An aspartate in a loop of 50S ribosomal protein L6 from Alphaproteobacteria places a negative charge beside a binding site built largely from β-strands. A 65-residue minibinder is modelled against this site.

Target sequence: MSRAGKYPVEIVSGVNVTITDTAVIVKGPKGELRVPLDTRNADLVDVKVDGDKVVVTPRKNADEKQSRVMWGTMTRNIKNAVIGVTEGFCKNICMKGVGFKASVKDNDLVLIAGYSHDVVLPIPDGISVEIGAIENGIVNFAIKGIDKHLVGQFADKVCKVRKVEPYKGKGIYYKGQKIIRKEGKKK

Starting binder sequence: PLYEGRKYEIFVNRKADGGPLKVSIIAGRKATEEQIRYVRRMARILRRKFRERGGPYELEFKIRQ

In silico complex, binder last:
Amino acid sequence: MSRAGKYPVEIVSGVNVTITDTAVIVKGPKGELRVPLDTRNADLVDVKVDGDKVVVTPRKNADEKQSRVMWGTMTRNIKNAVIGVTEGFCKNICMKGVGFKASVKDNDLVLIAGYSHDVVLPIPDGISVEIGAIENGIVNFAIKGIDKHLVGQFADKVCKVRKVEPYKGKGIYYKGQKIIRKEGKKK
Amino acid sequence: PLYEGRKYEIFVNRKADGGPLKVSIIAGRKATEEQIRYVRRMARILRRKFRERGGPYELEFKIRQ
Repeated sequence: MSRAGKYPVEIVSGVNVTITDTAVIVKGPKGELRVPLDTRNADLVDVKVDGDKVVVTPRKNADEKQSRVMWGTMTRNIKNAVIGVTEGFCKNICMKGVGFKASVKDNDLVLIAGYSHDVVLPIPDGISVEIGAIENGIVNFAIKGIDKHLVGQFADKVCKVRKVEPYKGKGIYYKGQKIIRKEGKKK
Repeated sequence: PLYEGRKYEIFVNRKADGGPLKVSIIAGRKATEEQIRYVRRMARILRRKFRERGGPYELEFKIRQ
């Protein structure tokens, strides 16, 4: 079995996979995702079915480096699509700071993060934000969606609104993120 | 039609209720000879593998006009 055979994507219960010449479409209980297989991808990899698994393989006579990169990328994207449409993805966000708040208004995430103005971030299609409880003065909310890339991208954008500073640990960060603290400002 | 604007389609459905794995392989009227050979070969290989495994499956292969 080739190296690609080590990473087949299992078609789990409740999942419908449609492989076409232009895309891999993955449908499940939580929705549907399209993994593009445009002209460039189609020239580098093959997507096939092996029993109850989806297998991506590099094409013969394709550029070996580009083919191996696309093989890994397509396999990961299809796997993430299967997980997304069944379980979904979630990033839990914490905000620490006096007066910090998060709310959802008219499909916008509104952050009060110590600036002279509210930070208003439009919530992308396919993303939901669930405002959680305040725990020990820390604001909590969850960013959820079926598209792993979109969830991660929006979560990163949110965290960059107020990066965690090392002295008081104030800012917006992922729950469980290790915060390196310093005793005092020097240098 | 389902495959209009597409040259071929491989549909795989695994139902939550534990029914058979269903695979439909359809070559549309815009499919090239190479694409028809590719999906026909895939259908042949899958039919053999499903027979060897003995599990519940359904396989359909069609060329549409």

That aspartate is the target's Asp52, and it meets the binder's Arg14. The binder's first strand pairs with the target's backbone from Gly14 to Ile19, while its helix lies along target residues Asp46 to Gly51. All structures and binding outcomes here are computed, with no measurements behind them. Each design is compared with the baseline, the best design so far.

## Design 1: position 15

The first change is lysine 15 to proline, at a loop position that only grazes the target's Ser13 and Gly14. With proline, predicted binding comes out stronger than for the starting design, and the change is kept. Proline makes equally little contact, but the binder's Asn13 gains a hydrogen bond to target Asn16, while its Ile10 loses packing against target Ile19. Proline restricts backbone rotation, so it may steady the end of the strand.

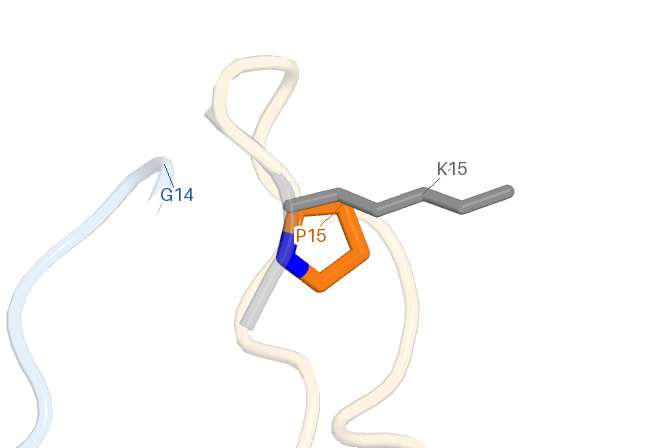
Lysine 15 to proline beside target Gly14, with the old side chain gray, the new one orange and the target blue. Dashes in these pictures mark polar contacts in a single prediction; a bond that most other predictions lack is treated as absent in the text.

## Design 2: positions 7, 9, 10 and 16

This design combines lysine 7 to glutamate, glutamate 9 to arginine, isoleucine 10 to leucine and alanine 16 to leucine. The first three residues contact the target's Asp21, Thr18, Ile19 and Val49; the alanine skims Ser13 and Gly14. In predicted binding, the variant falls far below the baseline and is dropped. No reliable complex emerges. Repulsion between the new glutamate and target Asp21 is plausible, but no change is isolated.

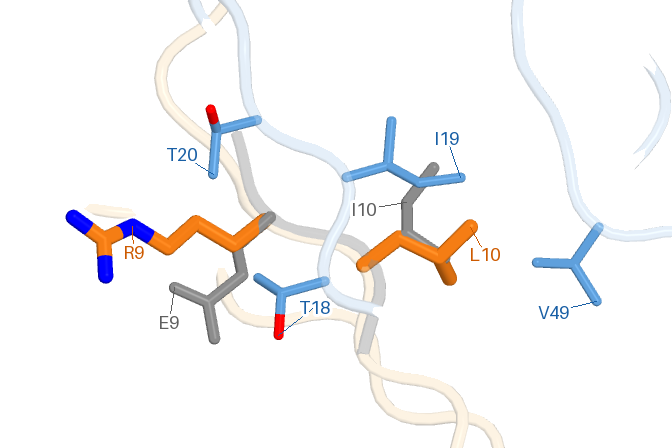
Isoleucine 10 to leucine and glutamate 9 to arginine, with target Thr18, Ile19, Thr20 and Val49.

## Design 3: positions 7 and 14

Lysine 7 to asparagine accompanies arginine 14 to threonine. The lysine touches target Asp21, while the arginine contacts the target from Ile11 to Val15 and forms a salt bridge with Asp52. The predicted effect on binding is detrimental, so the baseline stands. The binder's placement is uncertain. Threonine is probably too short to replace arginine's contacts, though either change could be responsible.

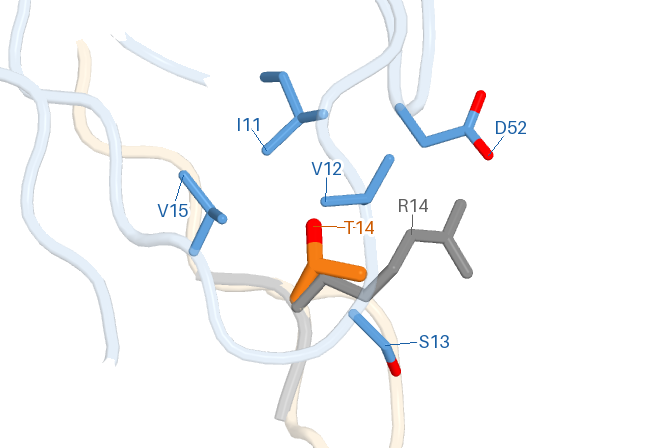
Arginine 14 to threonine, with target Ile11, Val12, Ser13, Val15 and Asp52.

## Design 4: position 1

Proline 1 to glutamine alters a terminal residue with no lasting target contact. The variant is expected to bind about as strongly as the baseline and is not kept. Glutamine also finds no steady partner, which likely explains the indifference.

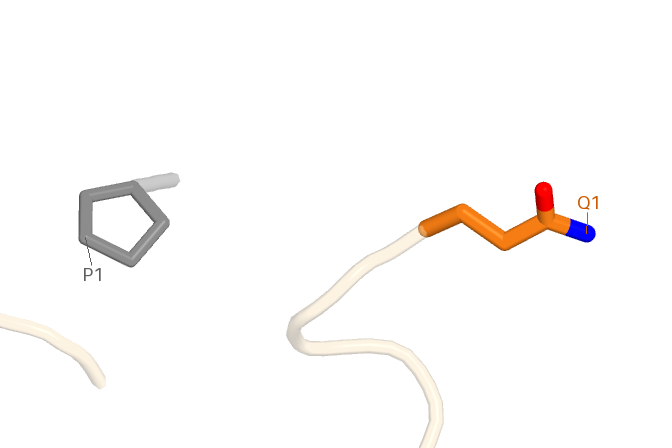
Proline 1 to glutamine, with the old binder overlaid on the new pose and no target residue near enough to draw.

## Design 5: position 46

Leucine 46 to valine shortens a helix side chain resting on the target's Val49 and Asp50. The predicted outcome is essentially no change in affinity, and leucine stays. Valine retains only the Val49 contact, and the binder's Arg53 loses a salt bridge to target Asp52. Neither lost contact seems essential here.

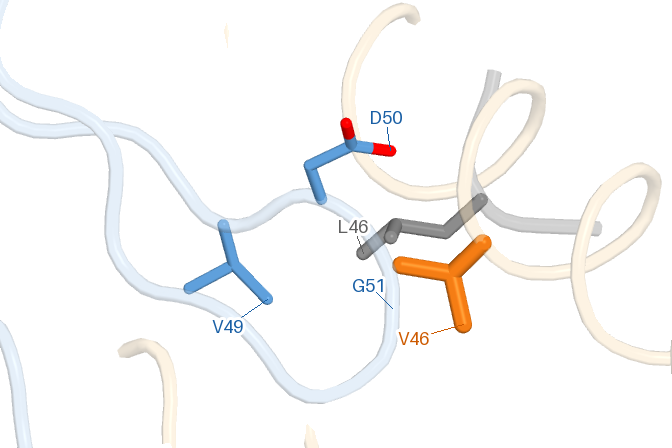
Leucine 46 to valine, with target Val49, Asp50 and Gly51.

## Design 6: position 11

Phenylalanine 11 to threonine replaces a ring lying against target Asn16. Calculations indicate that this favors complex formation, and the design becomes the baseline. Threonine packs against target Thr18 and hydrogen-bonds to it, so a polar, strand-favoring residue probably suits this surface better. Elsewhere, binder Arg6 gains a hydrogen bond to target Thr20 but nears the target's Arg34. The binder's Asn13 loses its hydrogen bond, and its Leu46 loses contact with target Asp50.

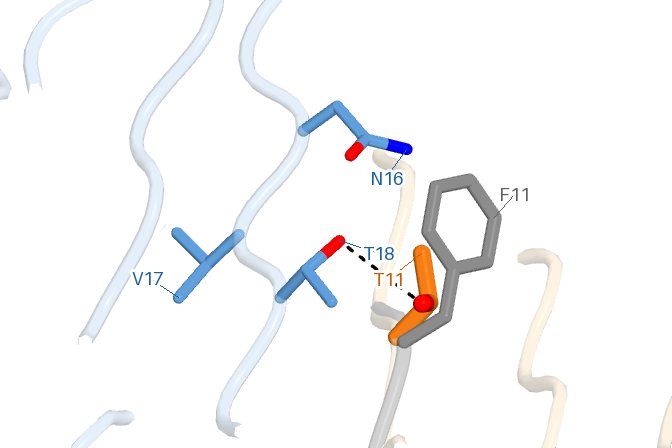
Phenylalanine 11 to threonine, with target Asn16, Val17 and Thr18.

## Design 7: positions 10 and 49

Isoleucine 10 to threonine comes with lysine 49 to asparagine. The isoleucine pairs with the backbone of target Ile19 and touches Val49; the lysine forms a salt bridge with target Asp50. With both changes, predicted binding comes out far weaker than for the baseline, and neither is kept. Threonine preserves isoleucine's contacts, but asparagine scarcely reaches Asp50, and contacts shift at binder Arg6 and Lys7. Shorter reach at 49, added polarity at 10, or both may be to blame.

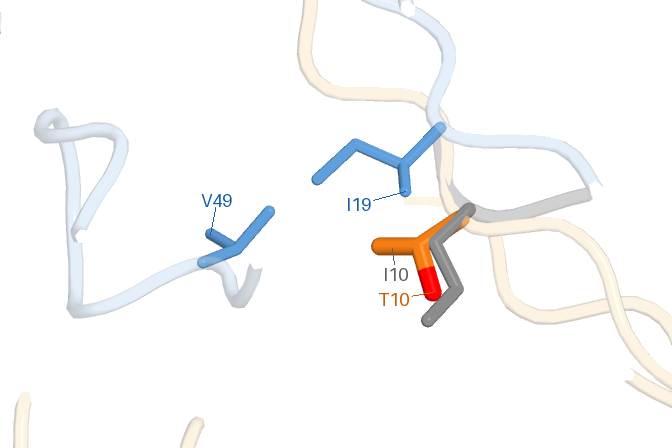
Isoleucine 10 to threonine, with target Ile19 and Val49.

## Design 8: position 14

Arginine 14 to phenylalanine replaces the side chain that links the backbone of target Ile11 with Asp52. The variant's modelled binding greatly underperforms the baseline, so arginine stays. No dependable bound structure results. An aromatic ring can supply neither the hydrogen bond nor the salt bridge, and its bulk may also fit poorly.

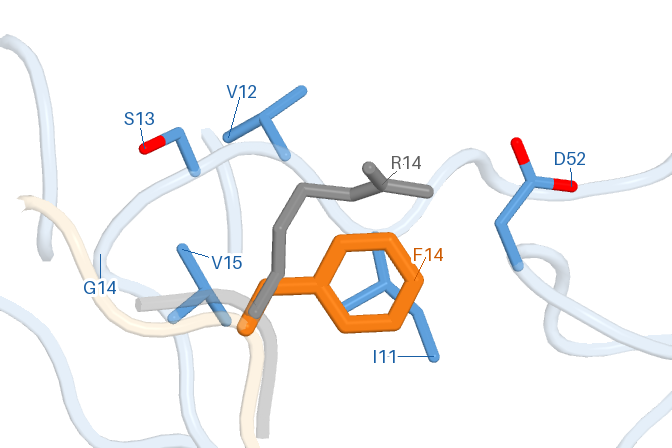
Arginine 14 to phenylalanine, with target Ile11 through Val15 and Asp52.

## Design 9: positions 14 and 35

Arginine 14 to phenylalanine returns alongside glutamine 35 to threonine, at a helix position that brushes target Asp21. The predicted effect on binding is strongly detrimental, and the pair is dropped. Again the binder cannot be placed reliably. Phenylalanine alone produces a similar loss, so this says little about threonine.

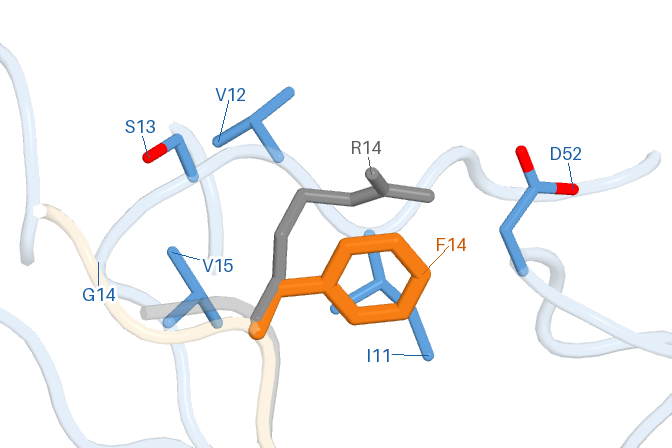
Arginine 14 to phenylalanine in the paired design, with target Ile11 through Val15 and Asp52.

## Design 10: positions 6 and 49

Arginine 6 to alanine joins lysine 49 to glutamine. The arginine hydrogen-bonds to target Thr20 near the target's Arg34, and the lysine pairs with target Asp50. The variant is expected to bind far more strongly, and both changes carry forward.

Alanine still rests on Thr20, glutamine hydrogen-bonds to the target's Asp50 and Gly51 backbone, and binder Tyr3 gains packing against target Thr18. Relief of repulsion between the arginines and the new hydrogen bonds may both help, though their shares cannot be separated. Glutamine is one carbon longer than asparagine, which could explain its better reach.

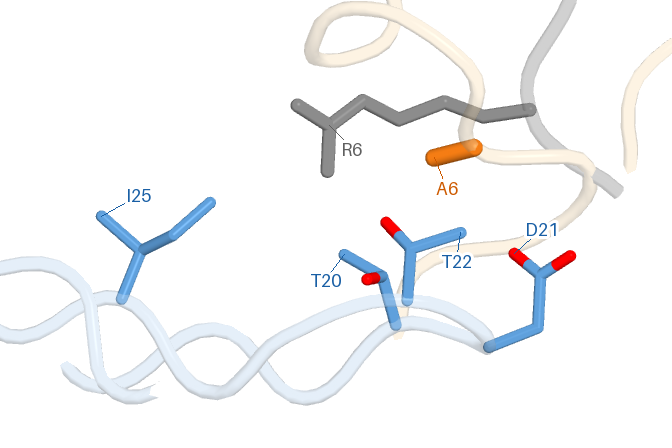
Arginine 6 to alanine, with target Thr20, Asp21, Thr22 and Ile25.

## Design 11: positions 3 and 5

Tyrosine 3 to proline is paired with glycine 5 to arginine. The tyrosine lies on the target's Thr18 and Ile25, while the glycine grazes Asp21 and Thr22. The predicted outcome is a large loss of affinity, leaving the baseline unchanged. Proline makes no lasting contact and arginine only brushes Asp21, although binder Ile10 regains packing against target Val49. Losing the ring's packing or glycine's flexibility could account for the result.

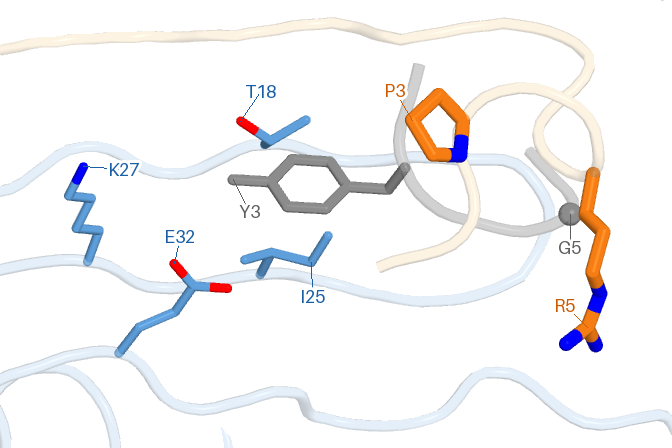
Tyrosine 3 to proline and glycine 5 to arginine, with target Thr18, Ile25, Lys27 and Glu32.

## Design 12: position 14

Arginine 14 to proline alters the residue whose backbone pairs with the target's Gly14 and Val15. Calculations indicate that this disfavors complex formation, and it is not kept. Proline retains packing against target Ile11 and the Gly14 bond, but loses the other contacts, including the salt bridge. Its missing backbone amide hydrogen and short, uncharged side chain probably both matter.

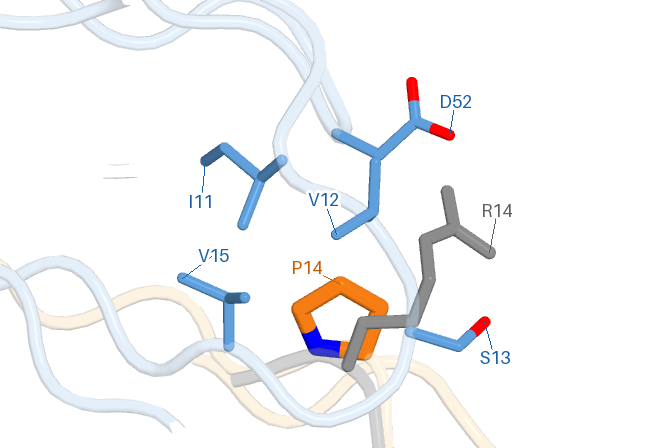
Arginine 14 to proline, with target Ile11, Val12, Ser13, Val15 and Asp52.

## Design 13: position 6

Alanine 6 to glutamine enlarges a residue resting on target Thr20. With glutamine, predicted binding comes out weaker than for the baseline, so alanine stays. Glutamine still touches Thr20, but the binder's Glu9 no longer does. Since glutamine is uncharged, size may matter here in its own right.

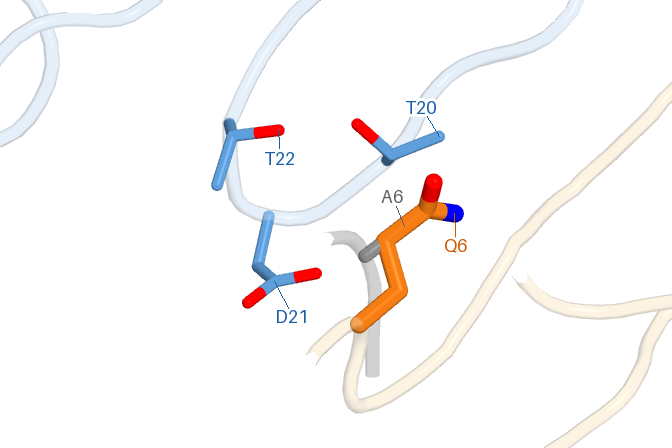
Alanine 6 to glutamine, with target Thr20, Asp21 and Thr22.

## Design 14: positions 10 and 16

Isoleucine 10 to valine accompanies alanine 16 to lysine. The isoleucine pairs with target Ile19, and the alanine skims the target's Ser13 and Gly14. The variant's computed binding underperforms the baseline, and both changes are dropped. Valine keeps the backbone bond, and lysine adds only a faint contact with target Pro29. The contacts do not explain the loss.

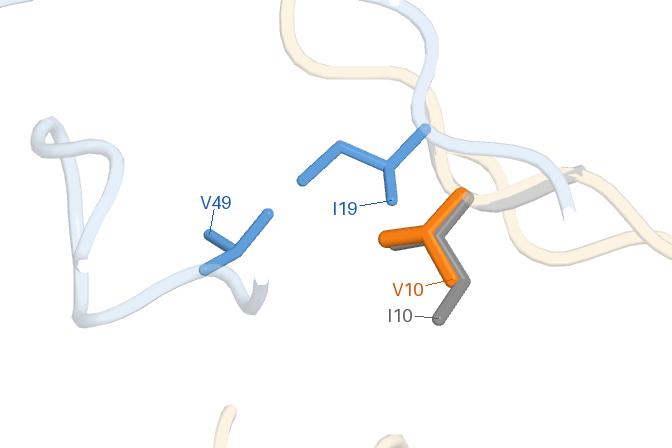
Isoleucine 10 to valine, with target Ile19 and Val49.

## Design 15: position 8

Tyrosine 8 to histidine changes a ring lying across the target's Thr20 and Asp21. The predicted effect on binding is detrimental, so tyrosine remains. Histidine touches only Asp21, and binder Lys7 stops packing against that residue. The smaller ring probably covers this loop less well.

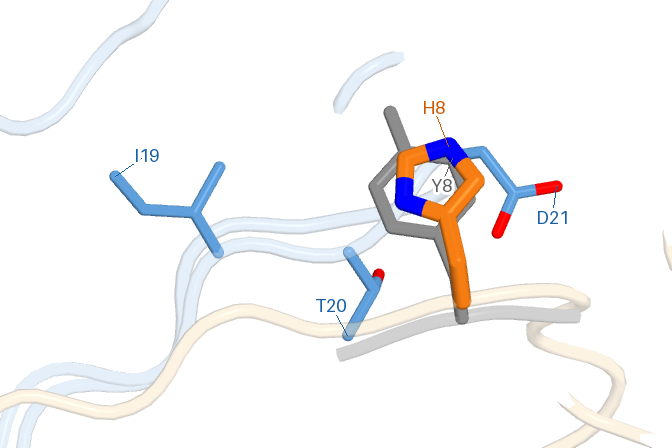
Tyrosine 8 to histidine, with target Ile19, Thr20 and Asp21.

## Design 16: position 14

Arginine 14 to leucine puts a hydrophobic side chain in place of the partner of target Asp52. The variant is expected to bind less strongly and is set aside. Leucine preserves the backbone pairing and the packing along target Ile11 to Ser13, but loses Asp52 and the hydrogen bond to Ile11. This suggests that arginine's charged tip contributes something packing cannot replace.

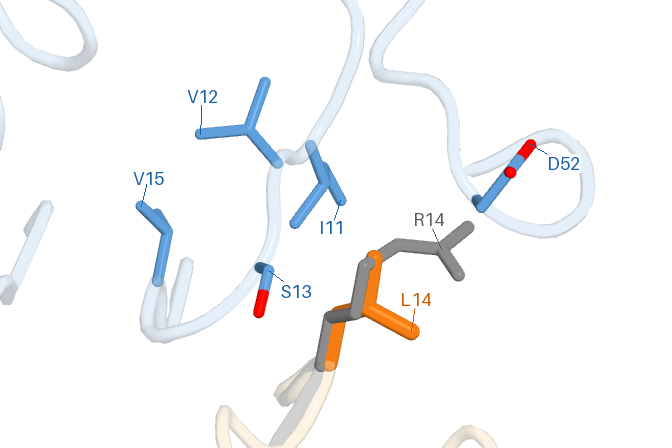
Arginine 14 to leucine, with target Ile11, Val12, Ser13, Val15 and Asp52.

## Design 17: positions 29, 35, 50 and 55

This design combines arginine 29 to proline, glutamine 35 to threonine, phenylalanine 50 to tyrosine and glycine 55 to isoleucine. The phenylalanine rests on target Gly51, the glutamine brushes target Asp21, and the others have no steady partner. The predicted outcome is a gain of affinity, and all four are kept. Tyrosine retains the packing and adds a hydrogen bond to the Gly51 backbone. Isoleucine grazes target Asp52, while proline and threonine make no lasting contact. The new bond is a plausible contributor, but no design isolates it.

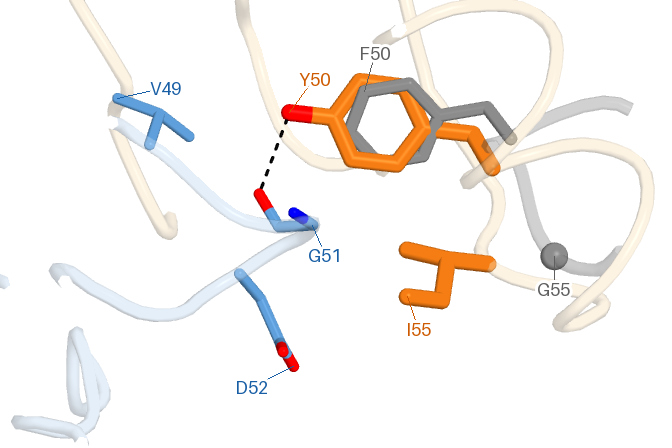
Phenylalanine 50 to tyrosine and glycine 55 to isoleucine, with target Val49, Gly51 and Asp52.

## What the predictions favor

Design 17 is the best overall, with a confidently modelled interface and predicted binding far stronger than at the start. It also carries Ala6, Thr11, Pro15 and Gln49 from earlier baselines.

Final binder sequence: PLYEGAKYEITVNRPADGGPLKVSIIAGPKATEETIRYVRRMARILRRQYRERGIPYELEFKIRQ

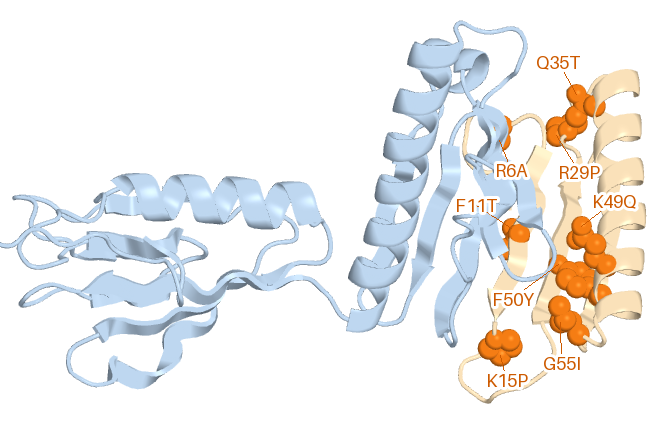
The final complex, with the target pale blue, the binder pale orange and side chains that differ from the start as orange spheres.

The predictions favor a binder strand that pairs with the target's backbone through Ile10, Val12 and Arg14, with the arginine also reaching target Asp52. Along that strand they prefer a large ring at 8 and a small hydroxyl-bearing residue at 11, with proline just beyond at 15. In the preceding loop, they favor a small, neutral residue at 6 and keeping Tyr3 and Gly5. On the helix, the best design offers hydrogen-bond donors at 49 and 50 to the target's Asp50 and Gly51, while either leucine or valine at 46 can cover target Val49.

The predictions disfavor replacing binder Arg14, lengthening residue 6 or shrinking the ring at 8. They also caution against replacing binder Ile10 or shortening residue 49, although that evidence comes only from combined changes.